The target is a TF-B3 domain-containing protein from Solanum.

Target sequence: MTTHSAHVQGHQMIKKTVTQFERSTKLLVLPFAIALEYVFRHLMKEMVQLVEKGNILCVQLWDVTDDNNHKNYENTYVVKMEPCEDYAIYCDDLFENCELSYGDEIEIYWDSNTNNFKFKLIN

Starting minibinder: MKILIFLKKLTKRLQKFVEEQIKEMKDDGSAKNSSKNSGISSSEILKLAEFLQFLVKIAIKKMEKEKQ

Predicted structure:
Amino acid sequence: MTTHSAHVQGHQMIKKTVTQFERSTKLLVLPFAIALEYVFRHLMKEMVQLVEKGNILCVQLWDVTDDNNHKNYENTYVVKMEPCEDYAIYCDDLFENCELSYGDEIEIYWDSNTNNFKFKLIN
Amino acid sequence: MKILIFLKKLTKRLQKFVEEQIKEMKDDGSAKNSSKNSGISSSEILKLAEFLQFLVKIAIKKMEKEKQ
């Protein structure tokens, strides 16, 4: 029986298309199941508890779309979208710097080795 | 004060989005008779308004802590 070994550790990418809501608010929405599985499992319990209580978590995000020119965003915020179960990432200037528009495809993941988000614009 | 700046920017954008969605619902009422799935529902607008109130509550709580 082949085991579910190390790949279960959660560097799978969140693949999504930017919606009109996300473009207008500059939020990137993380569905609850995806946020739980790929982000919160790798965070310290104290950080998860803060966000679940309605506090805001401040983290870094790296735009790695261009392998030769990575960009760091030090003030990326994670917030629970009360009353919904979803979470969202707000990264100042990411939308403008990447020229993100409604309909663009992106990939996001939490890198537990560096403790930050990674972001790629696909199209 | 970076969190308060973030909250101010986000709440402003969220409010603008909600206002635009309400306007589009009103503008569509007489000219189109199709059941297009082109906009946000009233229940979704309500959830966004509740999210806005949640963000304002966080901002007030943050300002109160800084006065102590």

All structures and changes in binding described here are predictions, and none has been measured.

Trial 1 makes the swaps F6L and L48E. In the binder's first helix, F6 lies against the target's I56, Y77 and Y90, while L48 in the second helix meets the target's F21. Predicted binding is far weaker, and the starting design remains the parent sequence, the one each trial builds on. The variant has no reliable placement on the target. A charged glutamate against an aromatic ring is a plausible cause, though the smaller side chain at position 6 may contribute.

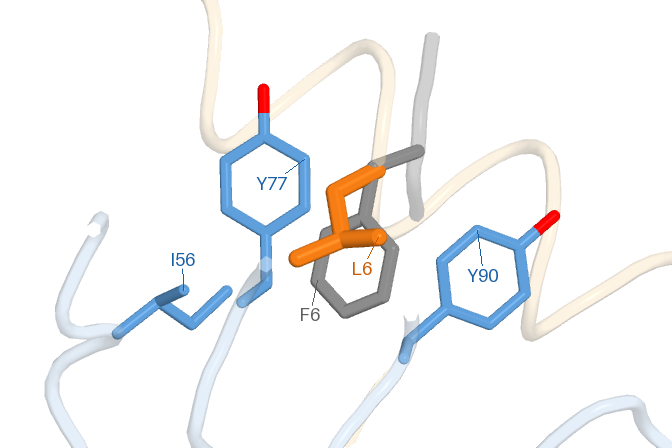
F6L beside target I56, Y77 and Y90, with the variant laid onto the earlier pose; old side chains are gray, new ones orange and target residues blue. Each close-up shows one of several predicted models, with close polar atoms joined by dashes; only those that persist from model to model count as bonds in the text.

Trial 2 tries F6W at the same I56, Y77 and Y90 patch, with E50W in the second helix, where the glutamate rests on the target's P83. The pair scores below the parent sequence and is dropped. W6 hydrogen-bonds to target D92, W50 spreads over target L27, V79 and M81 through P83, and the binder shifts. Its K47 and F51 gain contacts, but L7, L10 and R13 lose target I56, L27 and T25, respectively. The bulky rings seem to gain surface at the first helix's expense.

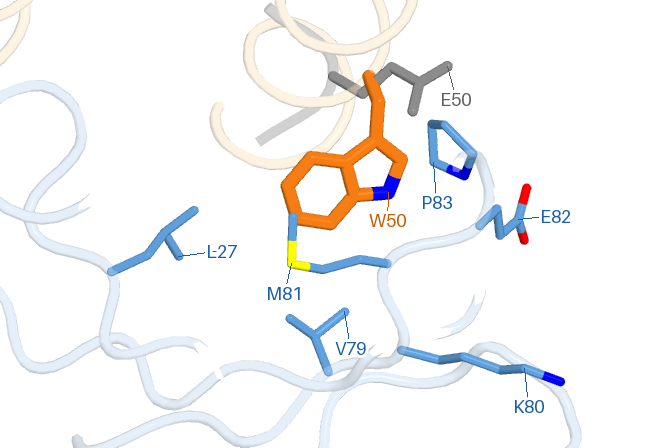
E50W with target L27 and V79 through P83, the old binder laid onto the new pose.

Trial 3 combines E50L and F51E. The binder's E50 touches target P83, and F51 lies against target M81 and E82, sharing a backbone hydrogen bond with the latter. This variant scores far below the parent sequence and cannot be placed with confidence. Exchanging a hydrophobic ring for a negative charge next to E82 is likely unfavorable, but the leucine's effect cannot be separated out.

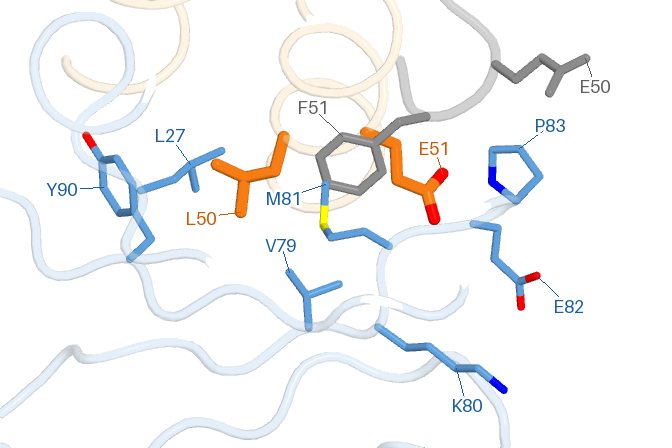
F51E and E50L with target L27, V79 through P83, and Y90.

Trial 4 pairs K2P with K47T. At the start of the binder's first helix, K2 grazes target N75 and Y77, and in the second helix K47 contacts target C84. Predicted binding comes out much weaker, so the pair is discarded. No dependable complex emerges, and the modest contacts of these lysines do not explain so large a drop.

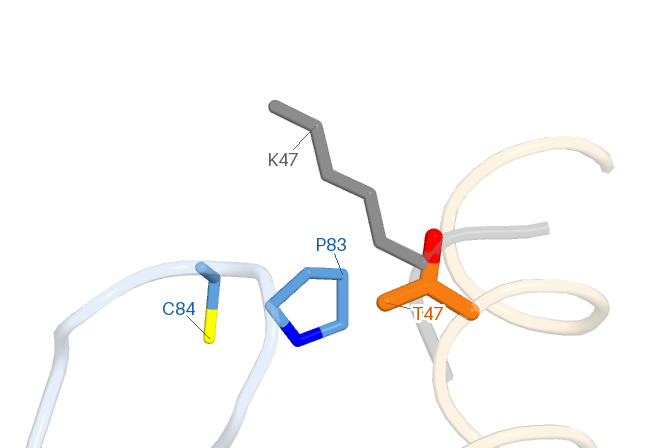
K47T beside target P83 and C84.

In trial 5 the swaps are F17I and F54Q, one in each helix. The binder's F17 sits against target F21 and S24, and its F54 against target G54 and E82. The score is about level with the parent sequence, which stays. I17 meets target T25, while Q54 keeps touching E82 and hydrogen-bonds to the target backbone at K80 and E82. Binder L14 moves from F21 to T25, I40 and E44 pick up target S24 and F21, and F51 loses its hold on E82. The gains and losses appear to cancel.

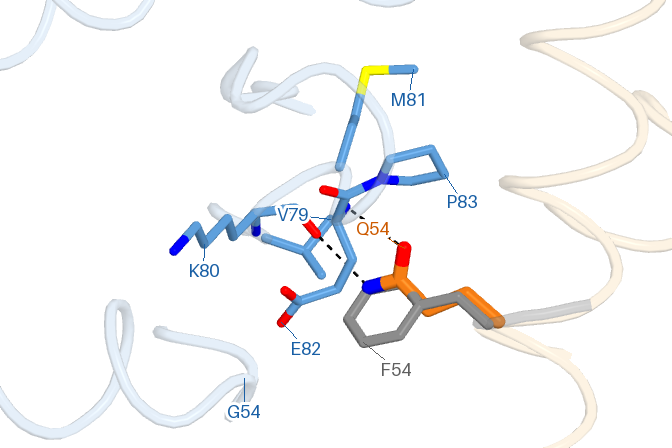
F54Q with target G54 and V79 through P83.

Trial 6 changes only that first-helix ring beside target F21 and S24, with F17L. Predicted binding is far weaker than for the parent sequence, and the binder's position becomes uncertain. Leucine may fit this spot less well than a flat aromatic ring. Since isoleucine was tolerated alongside F54Q, however, the ring is not a strict requirement, and shape or context probably matters.

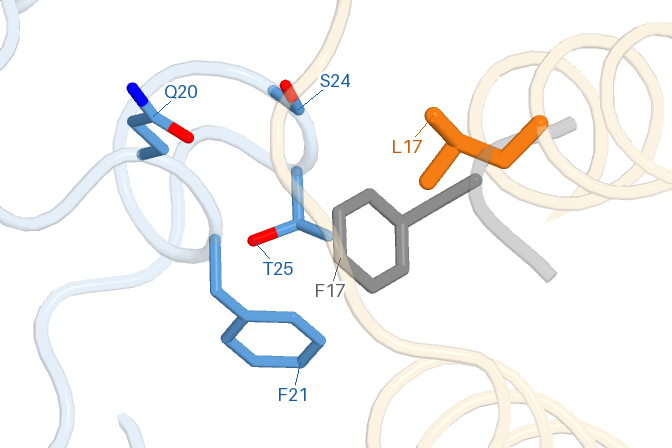
F17L among target Q20, F21, S24 and T25.

Trial 7 introduces Q21Y and E50D. The binder's Q21, in the first helix, has no lasting contact with the target, while E50 leans on target P83. The result falls far below the parent sequence, with no trustworthy binding arrangement. Aspartate keeps the charge but has less reach and suits helices less well, which could matter. An effect of the tyrosine cannot be excluded.

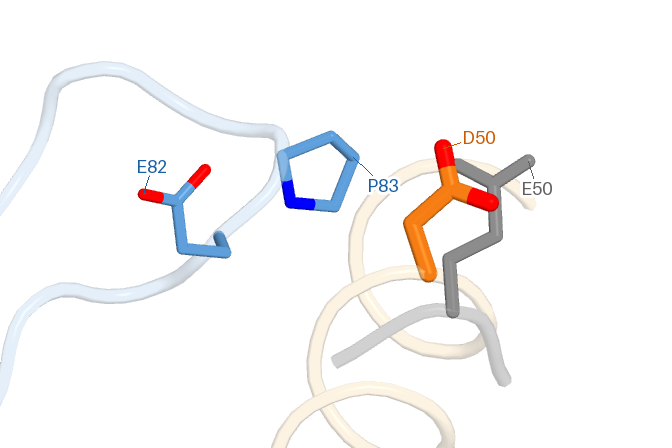
E50D near target E82 and P83, the variant laid onto the earlier pose.

Trial 8 makes the single swap F6M, where the binder's phenylalanine meets target I56, Y77 and Y90. It scores above the parent sequence, and M6 is carried forward. Methionine touches the very same residues, so the contacts alone do not account for the gain. Its flexible, unbranched chain may settle between the isoleucine and the tyrosines more comfortably than a rigid ring.

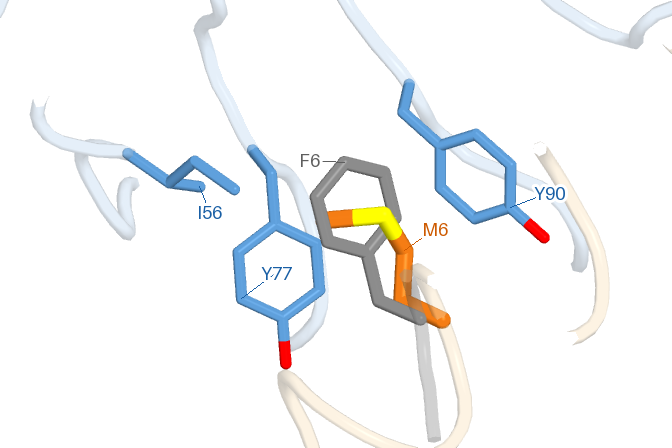
F6M with target I56, Y77 and Y90.

Trial 9 tests A31G in the binder's connecting loop, where the alanine stays clear of the target. Predicted binding is essentially unchanged, and the swap is not kept. Glycine makes no lasting contact either, and any extra flexibility here seems to matter little.

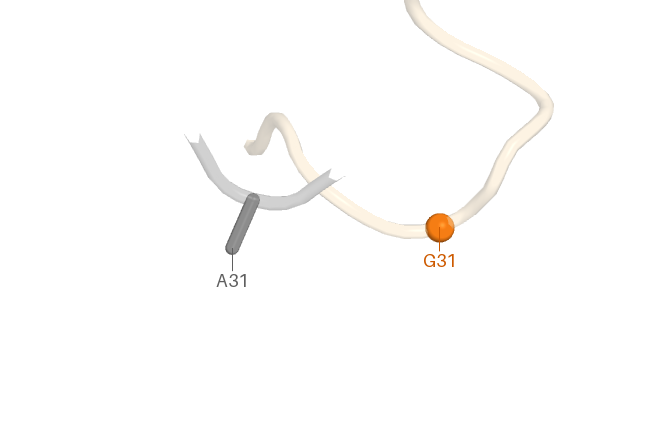
A31G, with the old binder laid onto the new pose and no target residue close enough to draw.

Trial 10 joins K2P with R13S, both in the first helix. K2 brushes target N75 and Y77. In the current parent sequence, R13 lies against target T25 and K26, close to the latter's positive charge, and also forms a hydrogen bond to target Y90 and a salt bridge to D92. Predicted binding is stronger, and both swaps enter the parent sequence. P2 only skims Y77, and S13 lightly touches target S24 and T25. Relief of the repulsion with K26 may outweigh the lost polar bonds, though neither swap is tested alone. Proline is evidently acceptable this near the helix start in this background, despite trial 4.

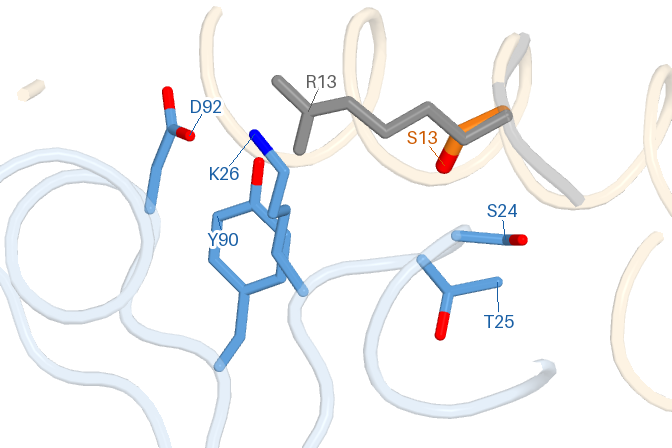
R13S with target S24, T25, K26, Y90 and D92.

Trial 11 brings L14S and F54L. The binder's L14 contacts target F21 from the first helix, and its F54 covers target G54 and E82. The variant scores far below the parent sequence and finds no well-defined position. Because position 54 gave up its ring in trial 5 without an overall penalty, the likelier cause is the small, polar serine removing hydrophobic cover from F21.

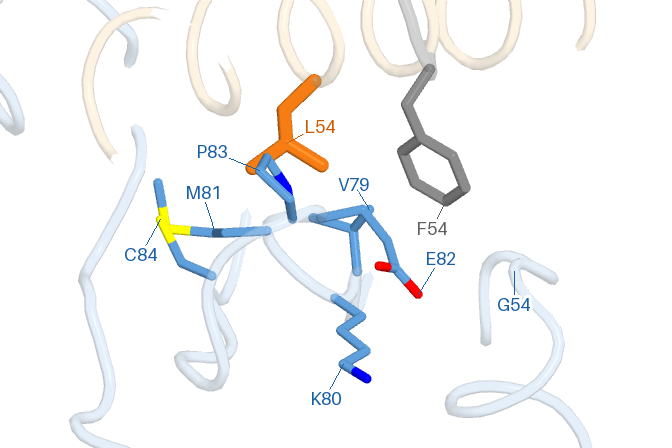
F54L with target G54 and V79 through C84, the variant laid onto the earlier pose.

Trial 12 consists of M1N and K47T. The binder's first residue makes a backbone hydrogen bond to target Y77, and K47 touches target C84. There is little difference in predicted binding, so the parent sequence stands. N1 loses the Y77 contact, T47 meets target P83 instead of C84, and binder F51 loses its backbone bond to E82. These links appear dispensable. Both swaps of trial 4 have now been tolerated separately, suggesting that its result depended on their combination or on the earlier background.

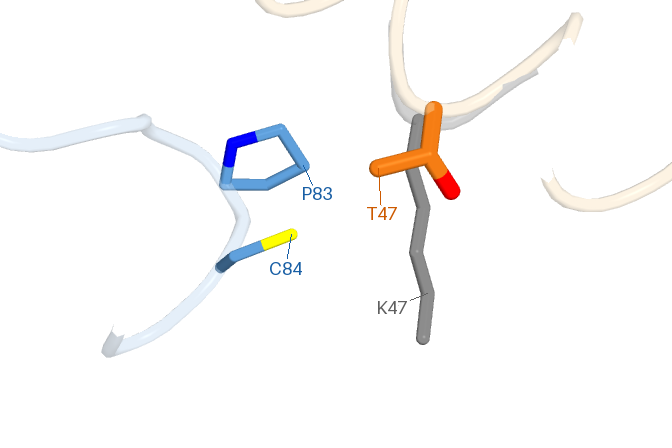
K47T with target P83 and C84.

Trial 13 combines E50W and L55Q in the second helix, where E50 rests on target P83 and L55 just reaches target V79. Predicted binding is much weaker, and the complex is poorly defined. Tryptophan at position 50 again appears in a lower-scoring variant, perhaps because of its bulk. Glutamine could also disturb hydrophobic packing around position 55, so the cause is unresolved.

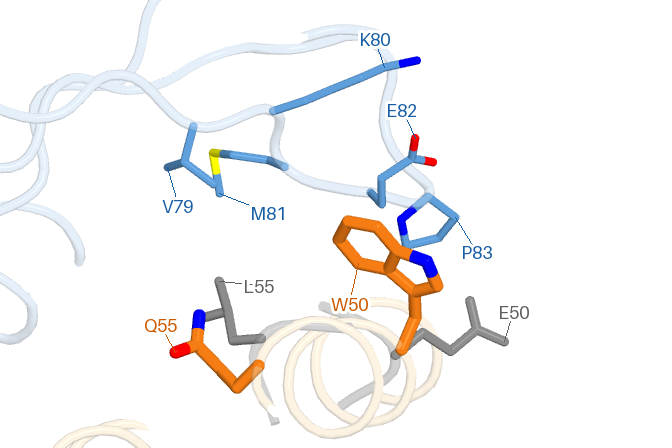
E50W and L55Q with target V79 through P83, the variant laid onto the earlier pose.

Trial 14 makes F54V and I58K, a turn apart on the second helix. The binder's F54 contacts target G54 and E82, and I58 lies against target I56. This pair scores above the parent sequence, and both swaps are adopted. V54 still touches E82, while K58 forms a salt bridge with it and hydrogen-bonds to the backbone of target G54. Binder F51 loses contact with target V79 and its backbone bond to E82. The smaller valine may leave room for lysine to reach these polar partners, but the gain belongs to the pair.

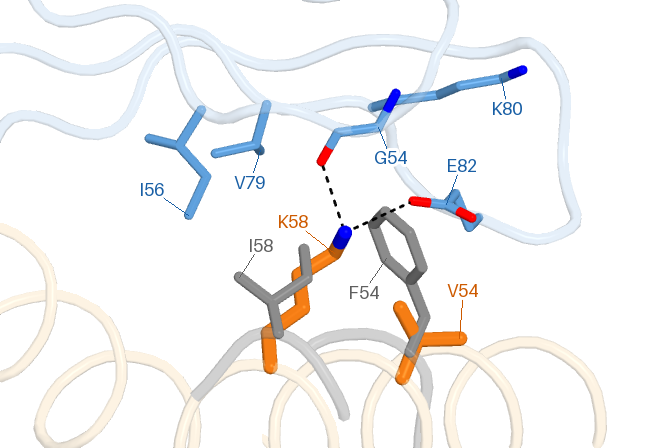
F54V and I58K with target G54, I56, V79, K80 and E82.

Trial 15 moves toward the end of the binder's second helix with M63A and E66L, where neither original residue engages the target. The score is comparable to the parent sequence, which is retained. The new residues also stay off the interface, which likely explains the flat result, although binder F17 loses touch with target S24.

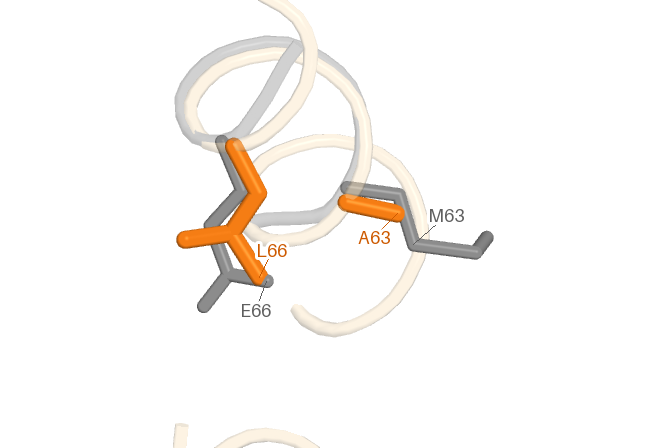
M63A and E66L, with no target residue near enough to draw.

Trial 16 tries N37K and E50Q. The binder's N37 is a loop residue with no regular partner on the target, while E50 contacts target P83. Predicted binding holds about steady, and neither swap is taken up. K37 finds no partner, and Q50 preserves the P83 contact. Glutamine is nearly the size of glutamate, so shape may count for more than charge here.

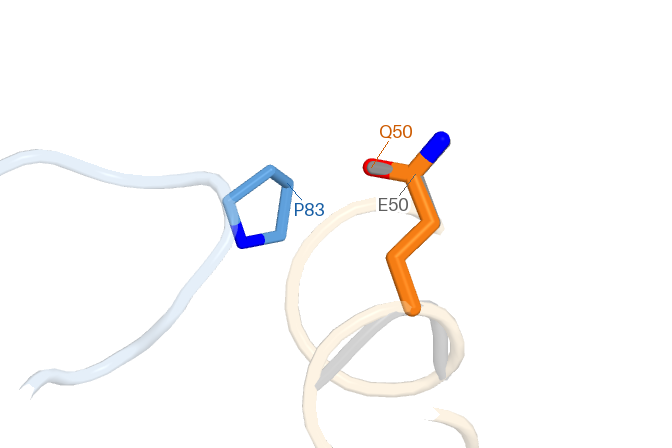
E50Q beside target P83.

Trial 17 reverses a charge with K65E, late in the binder's second helix and away from the target. It scores about the same as the parent sequence and is left out. Glutamate makes no contact either, consistent with this position having little say in the interface.

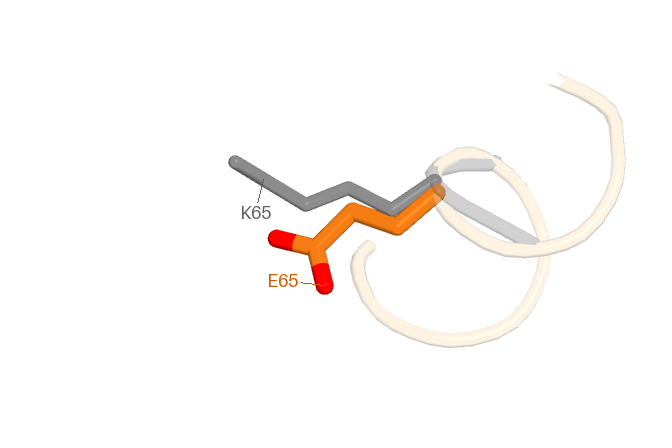
K65E, with no target residue in drawing range.

Trial 18 applies E50P and F51I to the binder residues that touch, respectively, target P83 and target M81 and E82. Predicted binding is far weaker than for the parent sequence. P50 still meets P83, and I51 keeps M81 but trades E82 for C84. Proline within a helix removes a backbone hydrogen bond and may distort this stretch, while isoleucine offers less surface than phenylalanine. Either could be responsible.

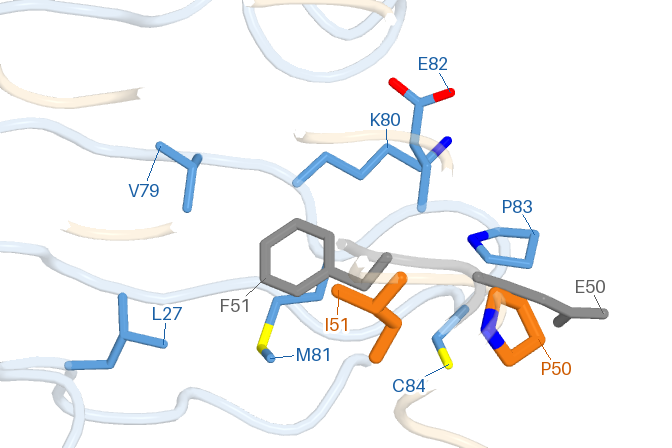
F51I and E50P with target L27 and V79 through C84.

Trial 19 makes I45V and K62L, at second-helix positions with no persistent target contact. The variant scores roughly even with the parent sequence, which stays in place. Neither replacement engages the target, probably the reason so little changes.

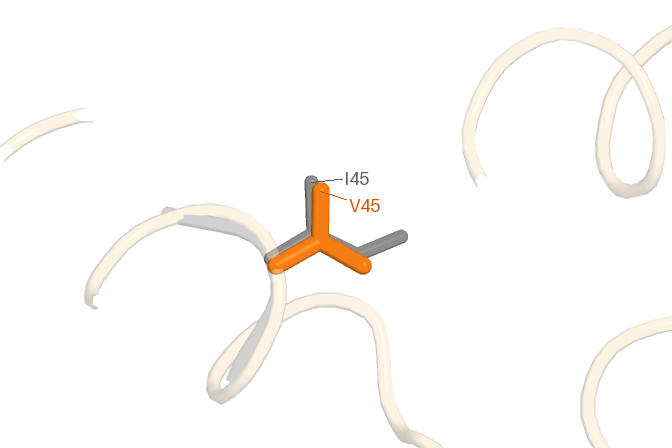
I45V, with no target residue close enough to show.

The best design overall comes from trial 14 and carries K2P, F6M, R13S, F54V and I58K. It scores far above the starting design, and its interface is predicted with confidence.

Final sequence: MPILIMLKKLTKSLQKFVEEQIKEMKDDGSAKNSSKNSGISSSEILKLAEFLQVLVKKAIKKMEKEKQ

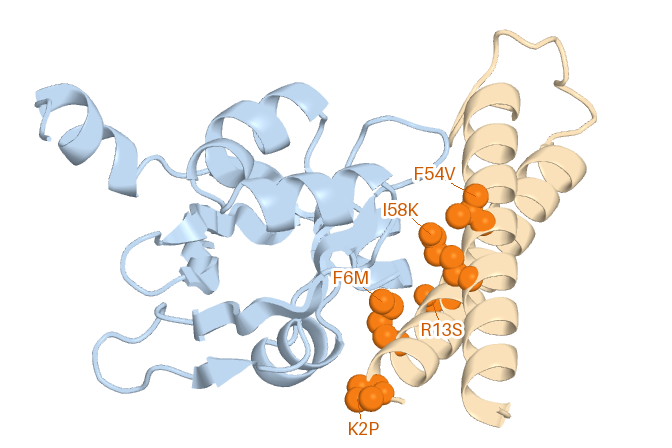
The final complex, with the target pale blue, the binder pale orange and side chains that differ from the start as orange spheres.

Against this target, the predictions favor a largely hydrophobic face across both binder helices, supported by salt bridges. On the first helix, methionine at position 6 is preferred to phenylalanine against target I56, Y77 and Y90, with L7 also on I56, L10 on L27 and Y90, and K9 paired with D92. Target F21 is covered by the binder's L14, F17 and L48, which are best kept hydrophobic. A small, neutral residue at position 13, near target K26, is favored in company with P2.

On the second helix, the predictions favor glutamate or glutamine at position 50 against target P83, phenylalanine at 51 against M81 and E82, and valine at 54 together with a lysine at 58 that reaches E82 and the target's G54 backbone. The clearest single swap to avoid is F17L. On the less certain evidence of paired swaps, the predictions also disfavor polar residues at 14, 48 and 55, leucine or tryptophan at 6, glutamate or isoleucine at 51, and tryptophan, proline, aspartate or leucine at 50. The swaps tried in the connecting loop and near the binder's C-terminus leave predicted binding about where it was.